Engineer: The binder covers a face of an ester cyclase from Oxalobacteraceae, made mostly of strands, with a little loop and helix at the edges. The target sequence is: MPAITPPLEPNATLVADFMQAVWAEGNPDRIDAFVGAGFVDHAYTSADRSGHANMVRIFSSAFSGAAHVIEQCVAQHDMVIVRLRVTARHTGQFRDIAATGNAIDVTQYRTFRIADGRIAEHWALFDTAGLLRQLQPALAAAPGACAVK

The starting design, an 82-residue minibinder, is: SSRVEQAEALIAEVREAARRRDPDAALLALLLHQVGDLQVLAYVLRDDDDDDPRLAFVVQDEDGRLREFESARAFLDWLRSQ

In silico complex, binder last:
């Protein structure tokens, strides 16, 4: 069972379902069930749903066994913020970095504006520096700490 | 103004709006803000104490590193140490 979604807040439920169907299951084809016709994405270079879908594909091609766990959810008025713990294994190409096999465990925040029961706008803060540190060889570790977190 | 002064102004504005239960306080707190060269997200966490709304912060610097602060004081202390 999901541990986070209060069943009585409809906007938070919509966002939790979006995160599960699209990101946790790695299925960008599910985006259309959640976003409105005028969807604007402020987080990615292409500000439309095809840009969002492309980011789902990029992540899913590089990382396997992913979990996107909502650890905190604030829903007020037409806005939802979620803090996510994103865990996976680095099993494919990511940017210029070939698969390392490393586990990742990073924090992400996403903010959503909801209109007419659909996601209208999206923002994100992703711990990119933390991710890239986790994809480095064991150079950053103390003696004896190979790929240990 | 300096990063600290901009952060203090943001904190004061969000806190005051939240105390008044202004509908715009949720929107103001939920949007990304620019504080100097930092992107800042504030949370207004409702509780039973209307006089002192709880604030938490997420800060993203230009290198993309995230830092979390459980209070305005923790956020300001960190800024002052930079």
């Amino acid at each position: 069972m999901p541990a986070i979604t209060p069943p009585l807040e409809p906007n938070a439920t919509l966002v939790a379902d979006f995160m599960q169907a699209v990101w946790a299951e790695g299925n960008p084809d599910r985006i259309d069930a959640f976003v409105g016709a005028g969807f604007v994405d402020h987080a990615y270079t292409s500000a439309d749903r095809s840009g969002h879908a492309n980011m789902v594909r990029i992540f899913s091609s590089a990382f396997s066994g992913a979990a996107h766990v909502i650890e905190q959810c604030v829903a007020q008025h037409d806005m939802v913020i979620v803090r996510l713990r994103v865990t996976a294994r680095h099993t494919g190409q990511f940017r210029d970095i070939a698969a390392t096999g490393n586990a990742i465990d990073v924090t992400q925040y996403r903010t959503f504006r909801i209109a007419d029961g659909r996601i209208a706008e999206h923002w994100a803060l992703f711990d990119t520096a933390g991710l890239l540190r986790q994809l480095q060889p064991a150079l950053a570790a103390a003696p004896g700490a190979c790929a240990v977190k | 103004s300096s990063r600290v002064e901009q952060a203090e102004a943001l904190i004061a504005e969000v806190r005051e709006a939240a105390r008044r239960r202004d509908p715009d306080a949720a929107l103001l707190a939920l949007l990304l803000h620019q504080v100097g060269d930092l992107q800042v997200l504030a949370y207004v966490l409702r509780d039973d104490d209307d006089d002192d709304p709880r604030l938490a912060f997420v800060v993203q610097d230009e290198d993309g590193r995230l830092r979390e602060f459980e209070s305005a004081r923790a956020f300001l202390d960190w800024l002052r140490s930079q």

What kind of evidence do we have?

Analyst: Structures and binding changes alike come from a computational model, and none is measured. Each trial edits the best design so far, the incumbent, and is compared with it.

Engineer: The opening trial changes leucine 30 to alanine and leucine 32 to tyrosine, in the binder's first strand. Is that an improvement?

Analyst: Yes, a large predicted improvement, and it becomes the incumbent. Binder Leu32 touches only the target's Leu125, whereas Tyr32 also lies against Trp123 and Thr111 and hydrogen-bonds to that threonine. A ring tipped with a hydroxyl suits this mixed greasy and polar patch. Ala30 gives up the target's Met79 and Ile81, and some other packing goes too, but binder Gly64 gains backbone hydrogen bonds to the target's Thr128 and Ala129. This trial alone cannot divide the credit.

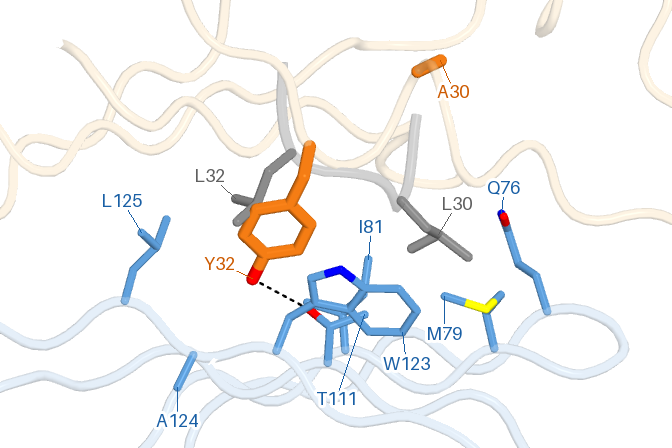
Leucine 32 to tyrosine and leucine 30 to alanine near target Met79, Ile81, Thr111, Trp123 and Leu125, with old side chains gray, new ones orange and target residues blue. Throughout, dashed lines are the polar contacts of just the one model drawn; only those that persist from model to model count as bonds in the text.

Engineer: Take leucine 31 to proline, tyrosine 32 to leucine and tyrosine 43 to phenylalanine. Is the predicted binding stronger or weaker?

Analyst: Much weaker, by prediction. Binder Pro31 reaches the target's Trp123, but Leu32 keeps only Leu125, losing the Thr111 hydrogen bond. In the second strand, binder Phe43 retains the target's Ile81 while leaving Val74 and Tyr109. Proline can also disrupt a strand, so there are several suspects.

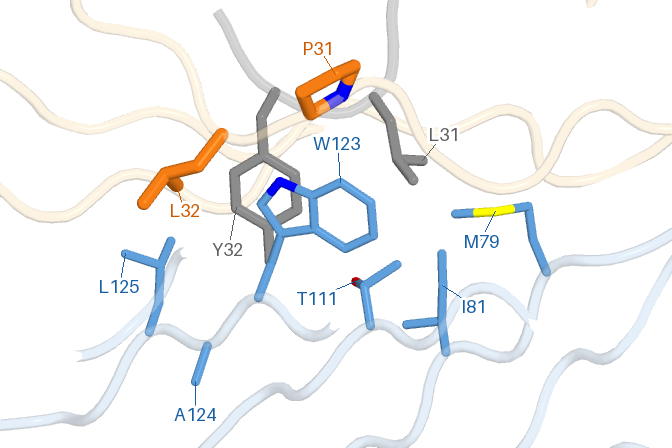
Tyrosine 32 to leucine and leucine 31 to proline, near target Thr111, Trp123 and Leu125.

Engineer: Is poorer binding expected from alanine 25 to methionine, valine 44 to alanine and glutamate 68 to serine?

Analyst: Yes, weaker binding is predicted. Binder Glu68, in the fourth strand, forms a salt bridge with the target's Arg83 and a hydrogen bond with Tyr109. Serine is short and uncharged, and merely grazes Tyr109. That loss plausibly outweighs binder Met25 settling against the target's Gln76 and His77, though Ala44 also drops faint contacts.

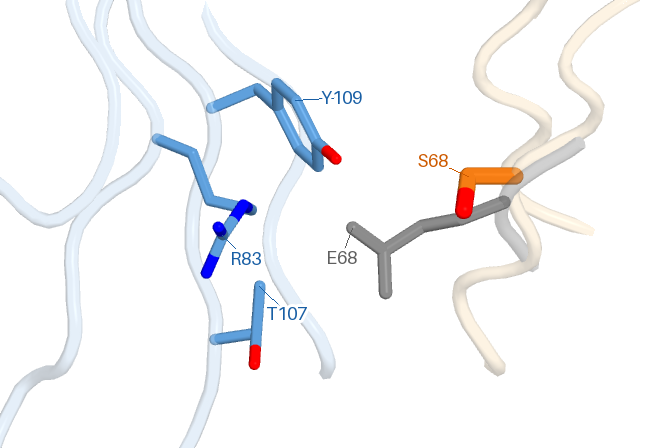
Glutamate 68 to serine, with target Arg83, Thr107 and Tyr109.

Engineer: Say what leucine 66 to tyrosine does to the interaction.

Analyst: It loosens it greatly in the prediction. Binder Leu66, also in the fourth strand, nestles among the target's Thr107, Tyr109, Leu125 and Asp127. With tyrosine, no reliable binding arrangement emerges. I infer that the site fits leucine's shape and accommodates a long, rigid ring poorly.

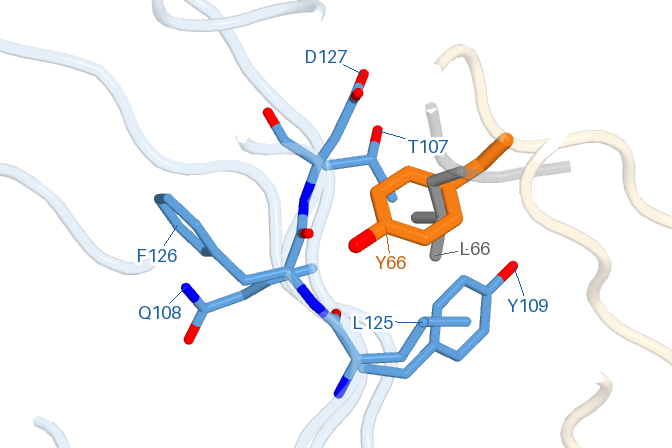
Leucine 66 to tyrosine, among target Thr107, Tyr109, Leu125 and Asp127.

Engineer: Does leucine 45 to tyrosine improve on the incumbent?

Analyst: Yes, it is a predicted improvement and is carried forward. Binder Leu45, in the second strand, only brushes the target's Val74, while the larger ring rests against it. The binder also shifts, bringing its loop residue Ala25 onto the target's Gln76 and its Leu27 onto Val74 and Met79, although its Leu41 leaves Tyr109. The benefit may come from this reseating as well as from the ring.

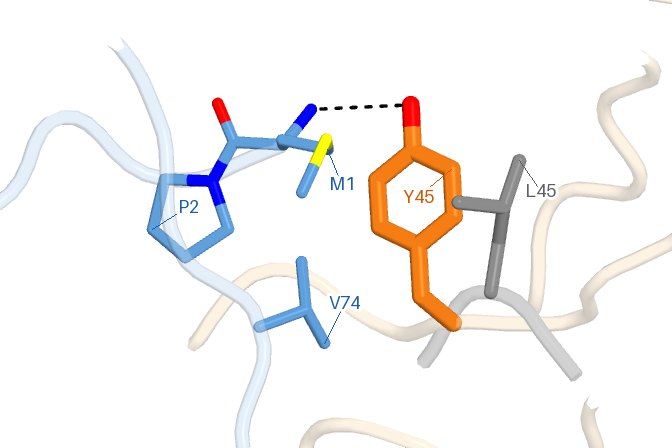
Leucine 45 to tyrosine, with target Met1, Pro2 and Val74.

Engineer: Is tyrosine 43 to phenylalanine, alone, predicted to be stronger or weaker?

Analyst: Neither; it is predicted to bind equivalently, so the incumbent stays. Either ring sits on the target's Ile81, and phenylalanine also touches Met1. The hydroxyl appears dispensable here.

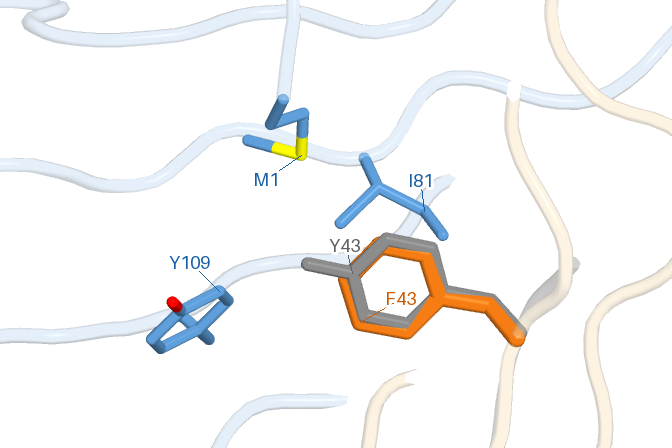
Tyrosine 43 to phenylalanine, with target Met1, Ile81 and Tyr109.

Engineer: Should we expect less binding from glutamine 39 to methionine, leucine 66 to alanine and glutamate 68 to aspartate?

Analyst: Yes, far weaker binding is expected, and the model cannot place the binder with confidence. Binder Gln39 only skims the target's Leu125, so the other edits look more consequential. Alanine removes most of binder Leu66's packing surface, and aspartate keeps Glu68's charge but shortens its reach toward the target's Arg83.

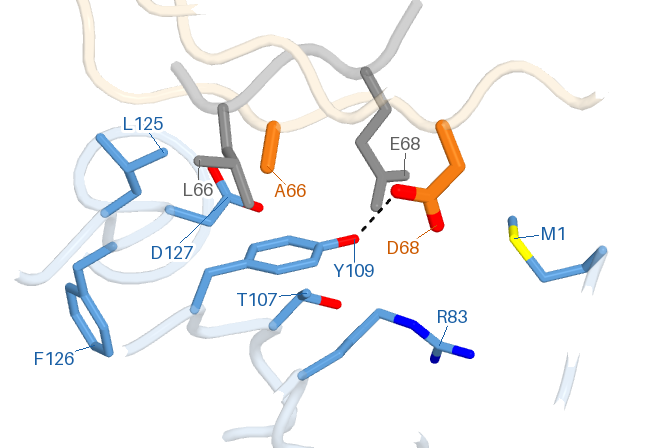
Leucine 66 to alanine and glutamate 68 to aspartate, near target Arg83, Tyr109 and Leu125.

Engineer: What does tyrosine 32 to leucine do by itself?

Analyst: It sharply loosens the modelled interaction. Binder Leu32 still covers the target's Trp123 and Leu125, but neither touches Thr111 nor has a group to hydrogen-bond with it. Greasy contact alone seems insufficient. This also suggests that the tyrosine contributes to the opening trial's gain.

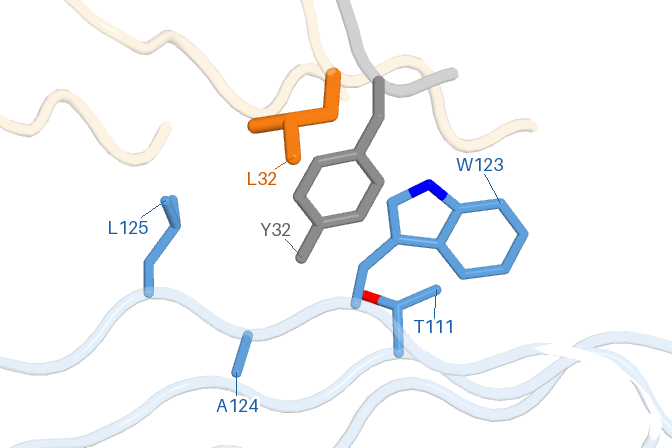
Tyrosine 32 to leucine, with target Thr111, Trp123, Ala124 and Leu125.

Engineer: Are tyrosine 43 to lysine, leucine 66 to phenylalanine and glutamate 68 to arginine an improvement together?

Analyst: No, they are a large predicted step backward, with no dependable placement. Lysine puts a charge where the binder's ring meets the target's hydrophobic Ile81, phenylalanine may crowd the site of binder Leu66, and arginine sets a positive charge opposite the target's Arg83. Any of these could be responsible.

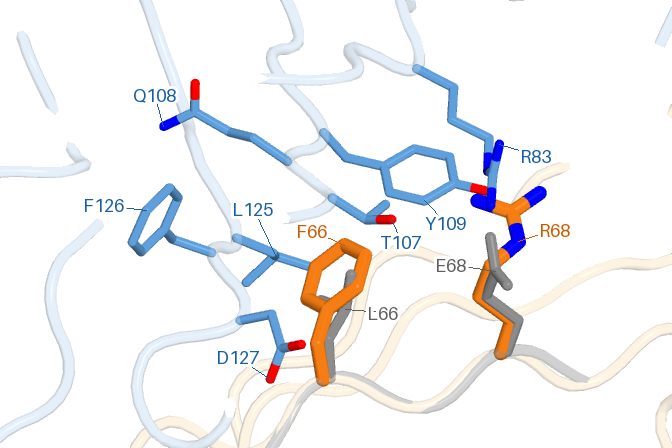
Leucine 66 to phenylalanine and glutamate 68 to arginine, overlaid on the earlier design's pose near target Arg83, Tyr109 and Leu125.

Engineer: Which describes the predicted binding with glutamine 39 to valine, glutamine 60 to asparagine and glutamate 62 to tyrosine: stronger or weaker?

Analyst: Weaker, in the model. Binder Val39 makes fuller contact with the target's Leu125, and Asn60, in the third strand, preserves the hydrogen bond to the target's Phe126 backbone. Binder position 62 has no lasting contact either way. Binder Leu66 does lose its contact with Phe126, but the contacts offer little explanation otherwise.

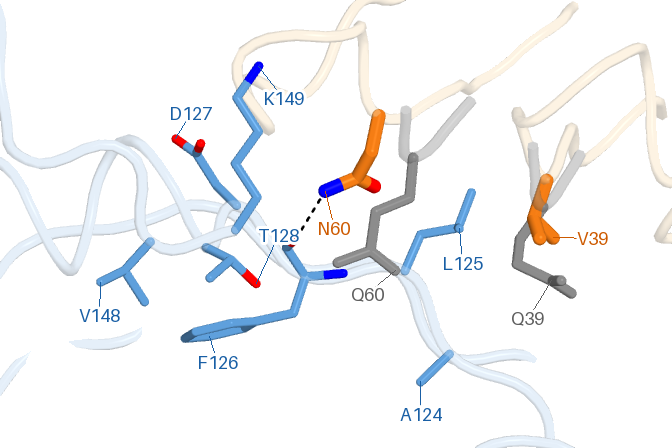
Glutamine 60 to asparagine and glutamine 39 to valine, near target Leu125, Phe126 and Thr128.

Engineer: Would you anticipate a loss from glycine 64 to isoleucine with leucine 66 to phenylalanine?

Analyst: Yes, much weaker binding is predicted, and the binder's position becomes uncertain. Binder Gly64 bonds backbone to backbone with the target's Thr128 and Ala129, a close approach that a branched side chain could obstruct. Phenylalanine again puts a ring in place of binder Leu66, so neither edit can be singled out.

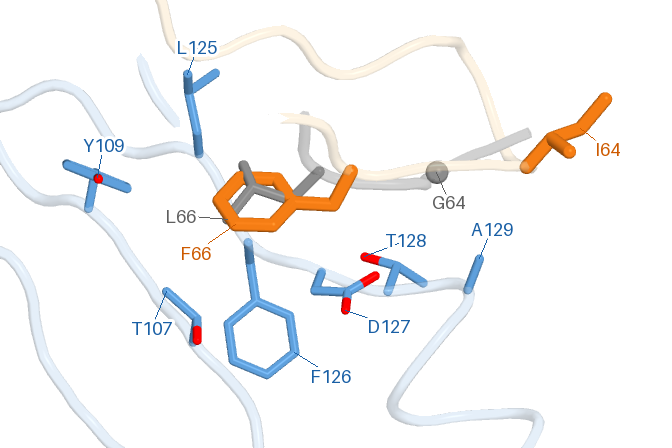
Leucine 66 to phenylalanine and glycine 64 to isoleucine, near target Tyr109, Leu125, Thr128 and Ala129.

Engineer: Tell me the effect of tyrosine 32 to lysine, aspartate 47 to threonine and leucine 66 to methionine.

Analyst: They greatly loosen the predicted interaction, leaving no trustworthy arrangement. Binder Asp47, in a loop, has no stable contact to lose. The other edits replace the binder's ring at the target's Thr111 and its branched leucine at Tyr109 with flexible chains, which may fit those sites less well.

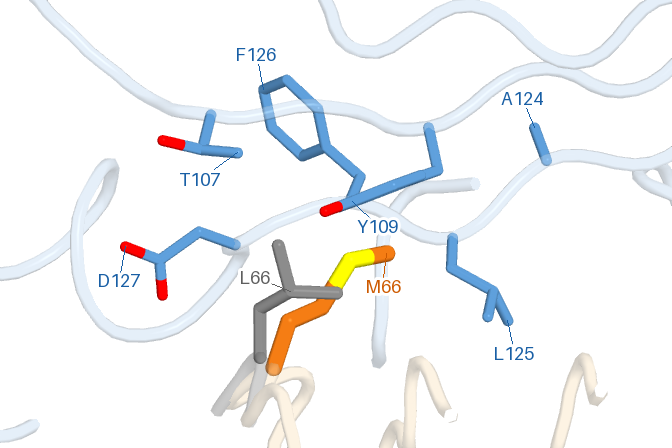
Leucine 66 to methionine, overlaid on the earlier design's pose beside target Thr107, Tyr109 and Leu125.

Engineer: Is leucine 66 to alanine, unaccompanied, an improvement?

Analyst: No, it is a major predicted setback, again without a credible placement. A methyl group presumably cannot fill the space among the target's Thr107, Tyr109, Leu125, Phe126 and Asp127. Since tyrosine also fares badly alone, this site seems to need a particular size and shape.

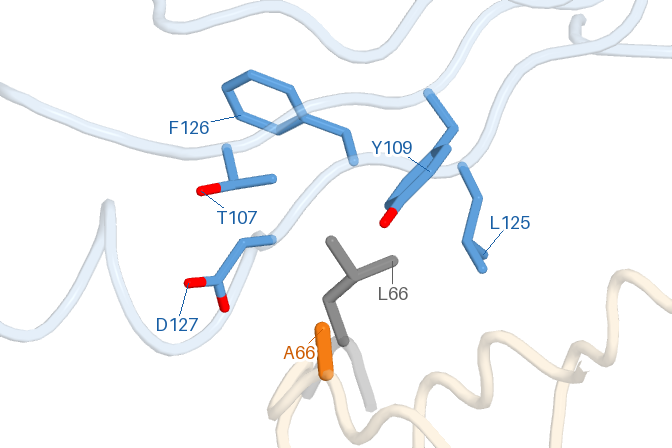
Leucine 66 to alanine, among target Thr107, Tyr109, Leu125, Phe126 and Asp127.

Engineer: Is the modelled binding stronger or weaker with arginine 21 to glutamate, tyrosine 45 to histidine and valine 58 to leucine?

Analyst: Much weaker, as computed. Binder Glu21, in a loop, keeps a hydrogen bond to the target's His77 and adds one to Gln76, while Leu58 touches Tyr109 and Leu125 just as valine does. But the smaller, more polar His45 loses the target's Val74, and packing on Met79, Ile81 and Thr107 slips elsewhere. Those losses may explain it, though no edit is isolated.

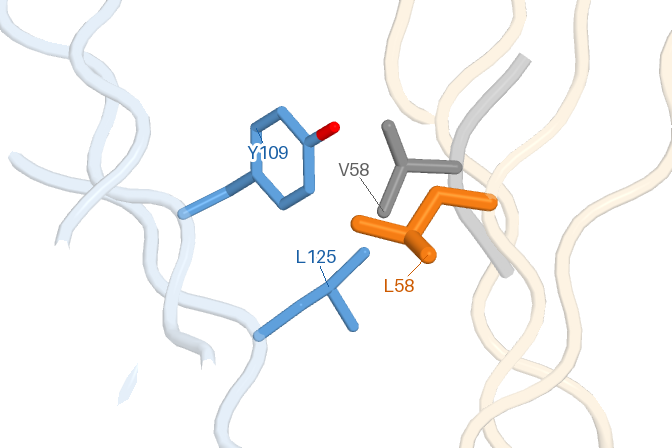
Valine 58 to leucine, with target Tyr109 and Leu125.

Engineer: Would glutamate 62 to glutamine be expected to bind less well?

Analyst: No, comparable binding is expected, and the incumbent stands. Neither side chain at this binder loop position stays in touch with the target, so removing the charge seems to matter little.

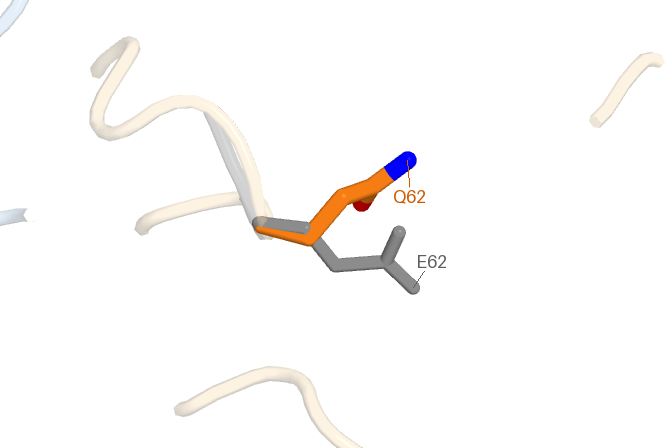
Glutamate 62 to glutamine, with no target residue near enough to draw.

Engineer: What do leucine 41 to tryptophan and glycine 64 to aspartate do?

Analyst: They loosen the modelled interaction severely, and no convincing complex results. Tryptophan adds considerable bulk where binder Leu41 meets the target's Ile81. Aspartate adds a charged side chain where binder Gly64 approaches the backbone of the target's Thr128 and Ala129. Crowding at either spot is plausible.

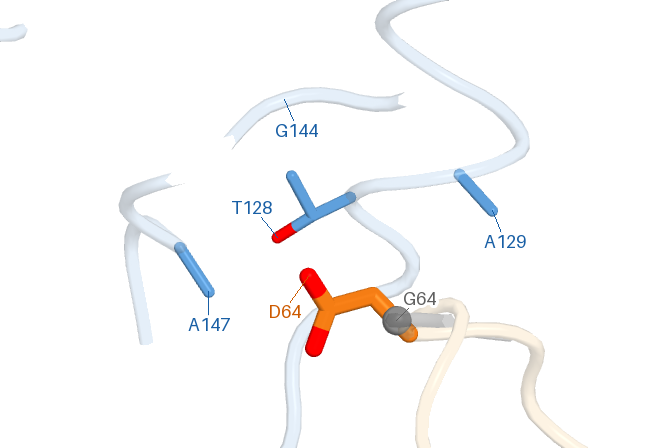
Glycine 64 to aspartate, near target Thr128 and Ala129.

Engineer: Does tyrosine 32 to lysine on its own improve matters?

Analyst: No, it is predicted to be far worse. The binder shifts, and its Lys32 only grazes the target's Ala124 and Leu125, with Thr111 and Trp123 abandoned. Lysine can donate hydrogen bonds, but evidently does not make the one to Thr111.

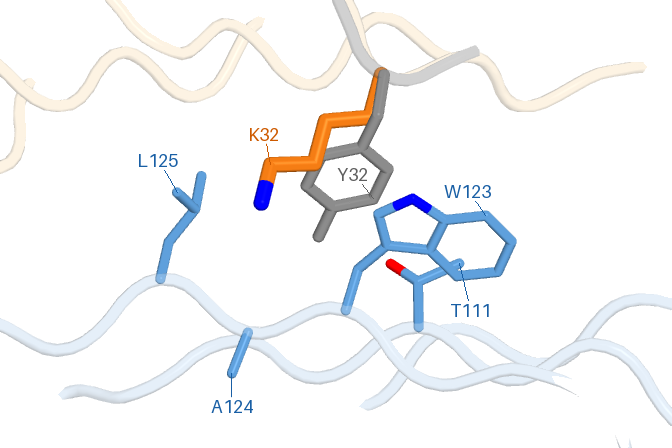
Tyrosine 32 to lysine, with target Thr111, Trp123, Ala124 and Leu125.

Engineer: Are arginine 21 to glutamate, histidine 33 to methionine and tyrosine 43 to phenylalanine predicted to make a stronger binder or a weaker one?

Analyst: A stronger one by prediction, and it becomes the incumbent. Binder Phe43 touches the target's Tyr109 as well as Ile81. Binder Glu21 hydrogen-bonds to the target's His77 without arginine's packing, and position 33 stays out of steady contact. The phenylalanine edit is neutral alone, so these contacts leave the gain largely unexplained.

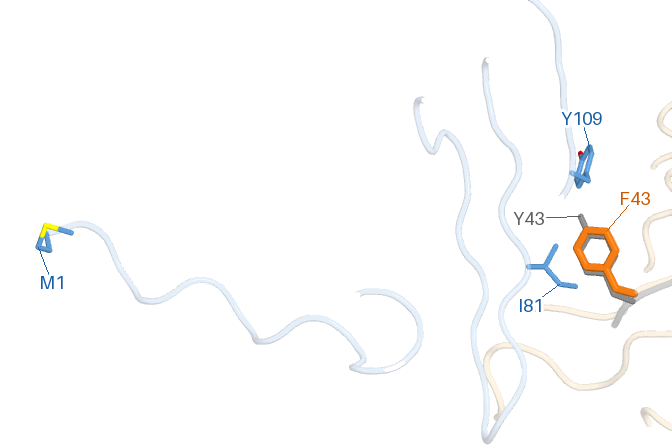
Tyrosine 43 to phenylalanine, shown beside target Met1, Ile81 and Tyr109.

Engineer: Is weaker binding predicted for tyrosine 32 to glutamate?

Analyst: No, comparable binding is expected, so the incumbent keeps its tyrosine. Binder Glu32 loses the target's Leu125 but still lies against Thr111 and Trp123 and hydrogen-bonds to Thr111. Tyrosine and glutamate share that bond, while leucine and lysine lack it, so I infer that it matters more than the ring.

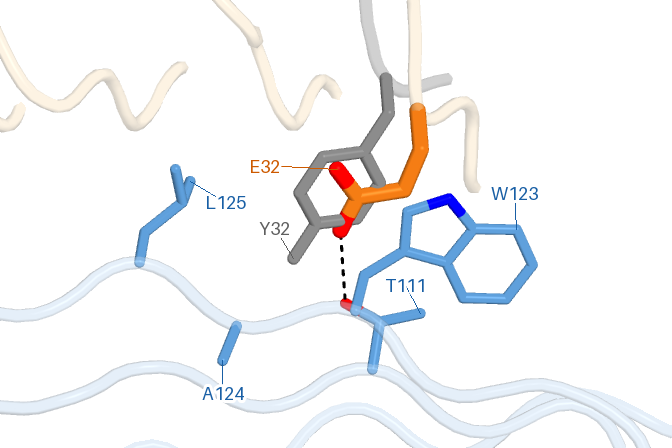
Tyrosine 32 to glutamate, with target Thr111, Trp123, Ala124 and Leu125.

Engineer: Which design is best overall?

Analyst: The incumbent carrying Glu21, Ala30, Tyr32, Met33, Phe43 and Tyr45. It has a confidently modelled interface and is predicted to bind far better than the start. Its sequence is: SSRVEQAEALIAEVREAARREDPDAALLAALYMQVGDLQVLAFVYRDDDDDDPRLAFVVQDEDGRLREFESARAFLDWLRSQ

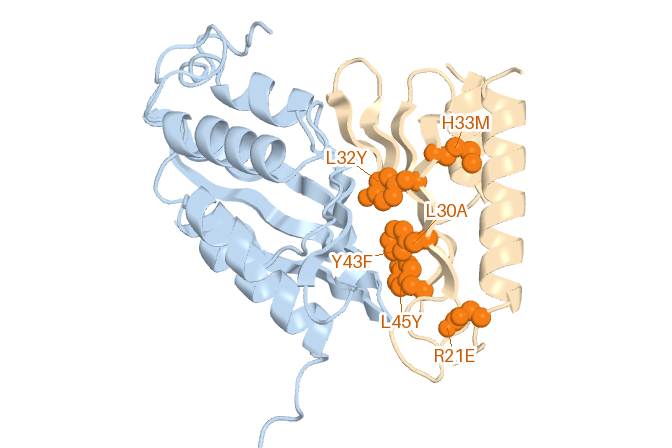
The whole final complex, with the target pale blue, the binder pale orange and side chains that differ from the start as orange spheres.

Engineer: So what does this target want from a binder?

Analyst: The predictions favor leucine at binder position 66, fitted against the target's Tyr109 and Leu125, and a side chain at 32 that hydrogen-bonds to Thr111 while covering Trp123, either tyrosine or glutamate. They favor tyrosine at binder position 45 over the target's Val74, and accept either phenylalanine or tyrosine at 43 over Ile81. Binder Leu27, Leu41 and Val58 extend that hydrophobic cover, and Gln60 bonds to the target's Phe126 backbone.

They also favor keeping binder Glu68 opposite the target's Arg83, and Gly64 beside Thr128 and Ala129, though both are only ever changed alongside other edits. Binder position 62 looks more forgiving. The clearest things to avoid, on these predictions, are leucine or lysine at binder position 32, and either shrinking Leu66 or replacing it with a ring.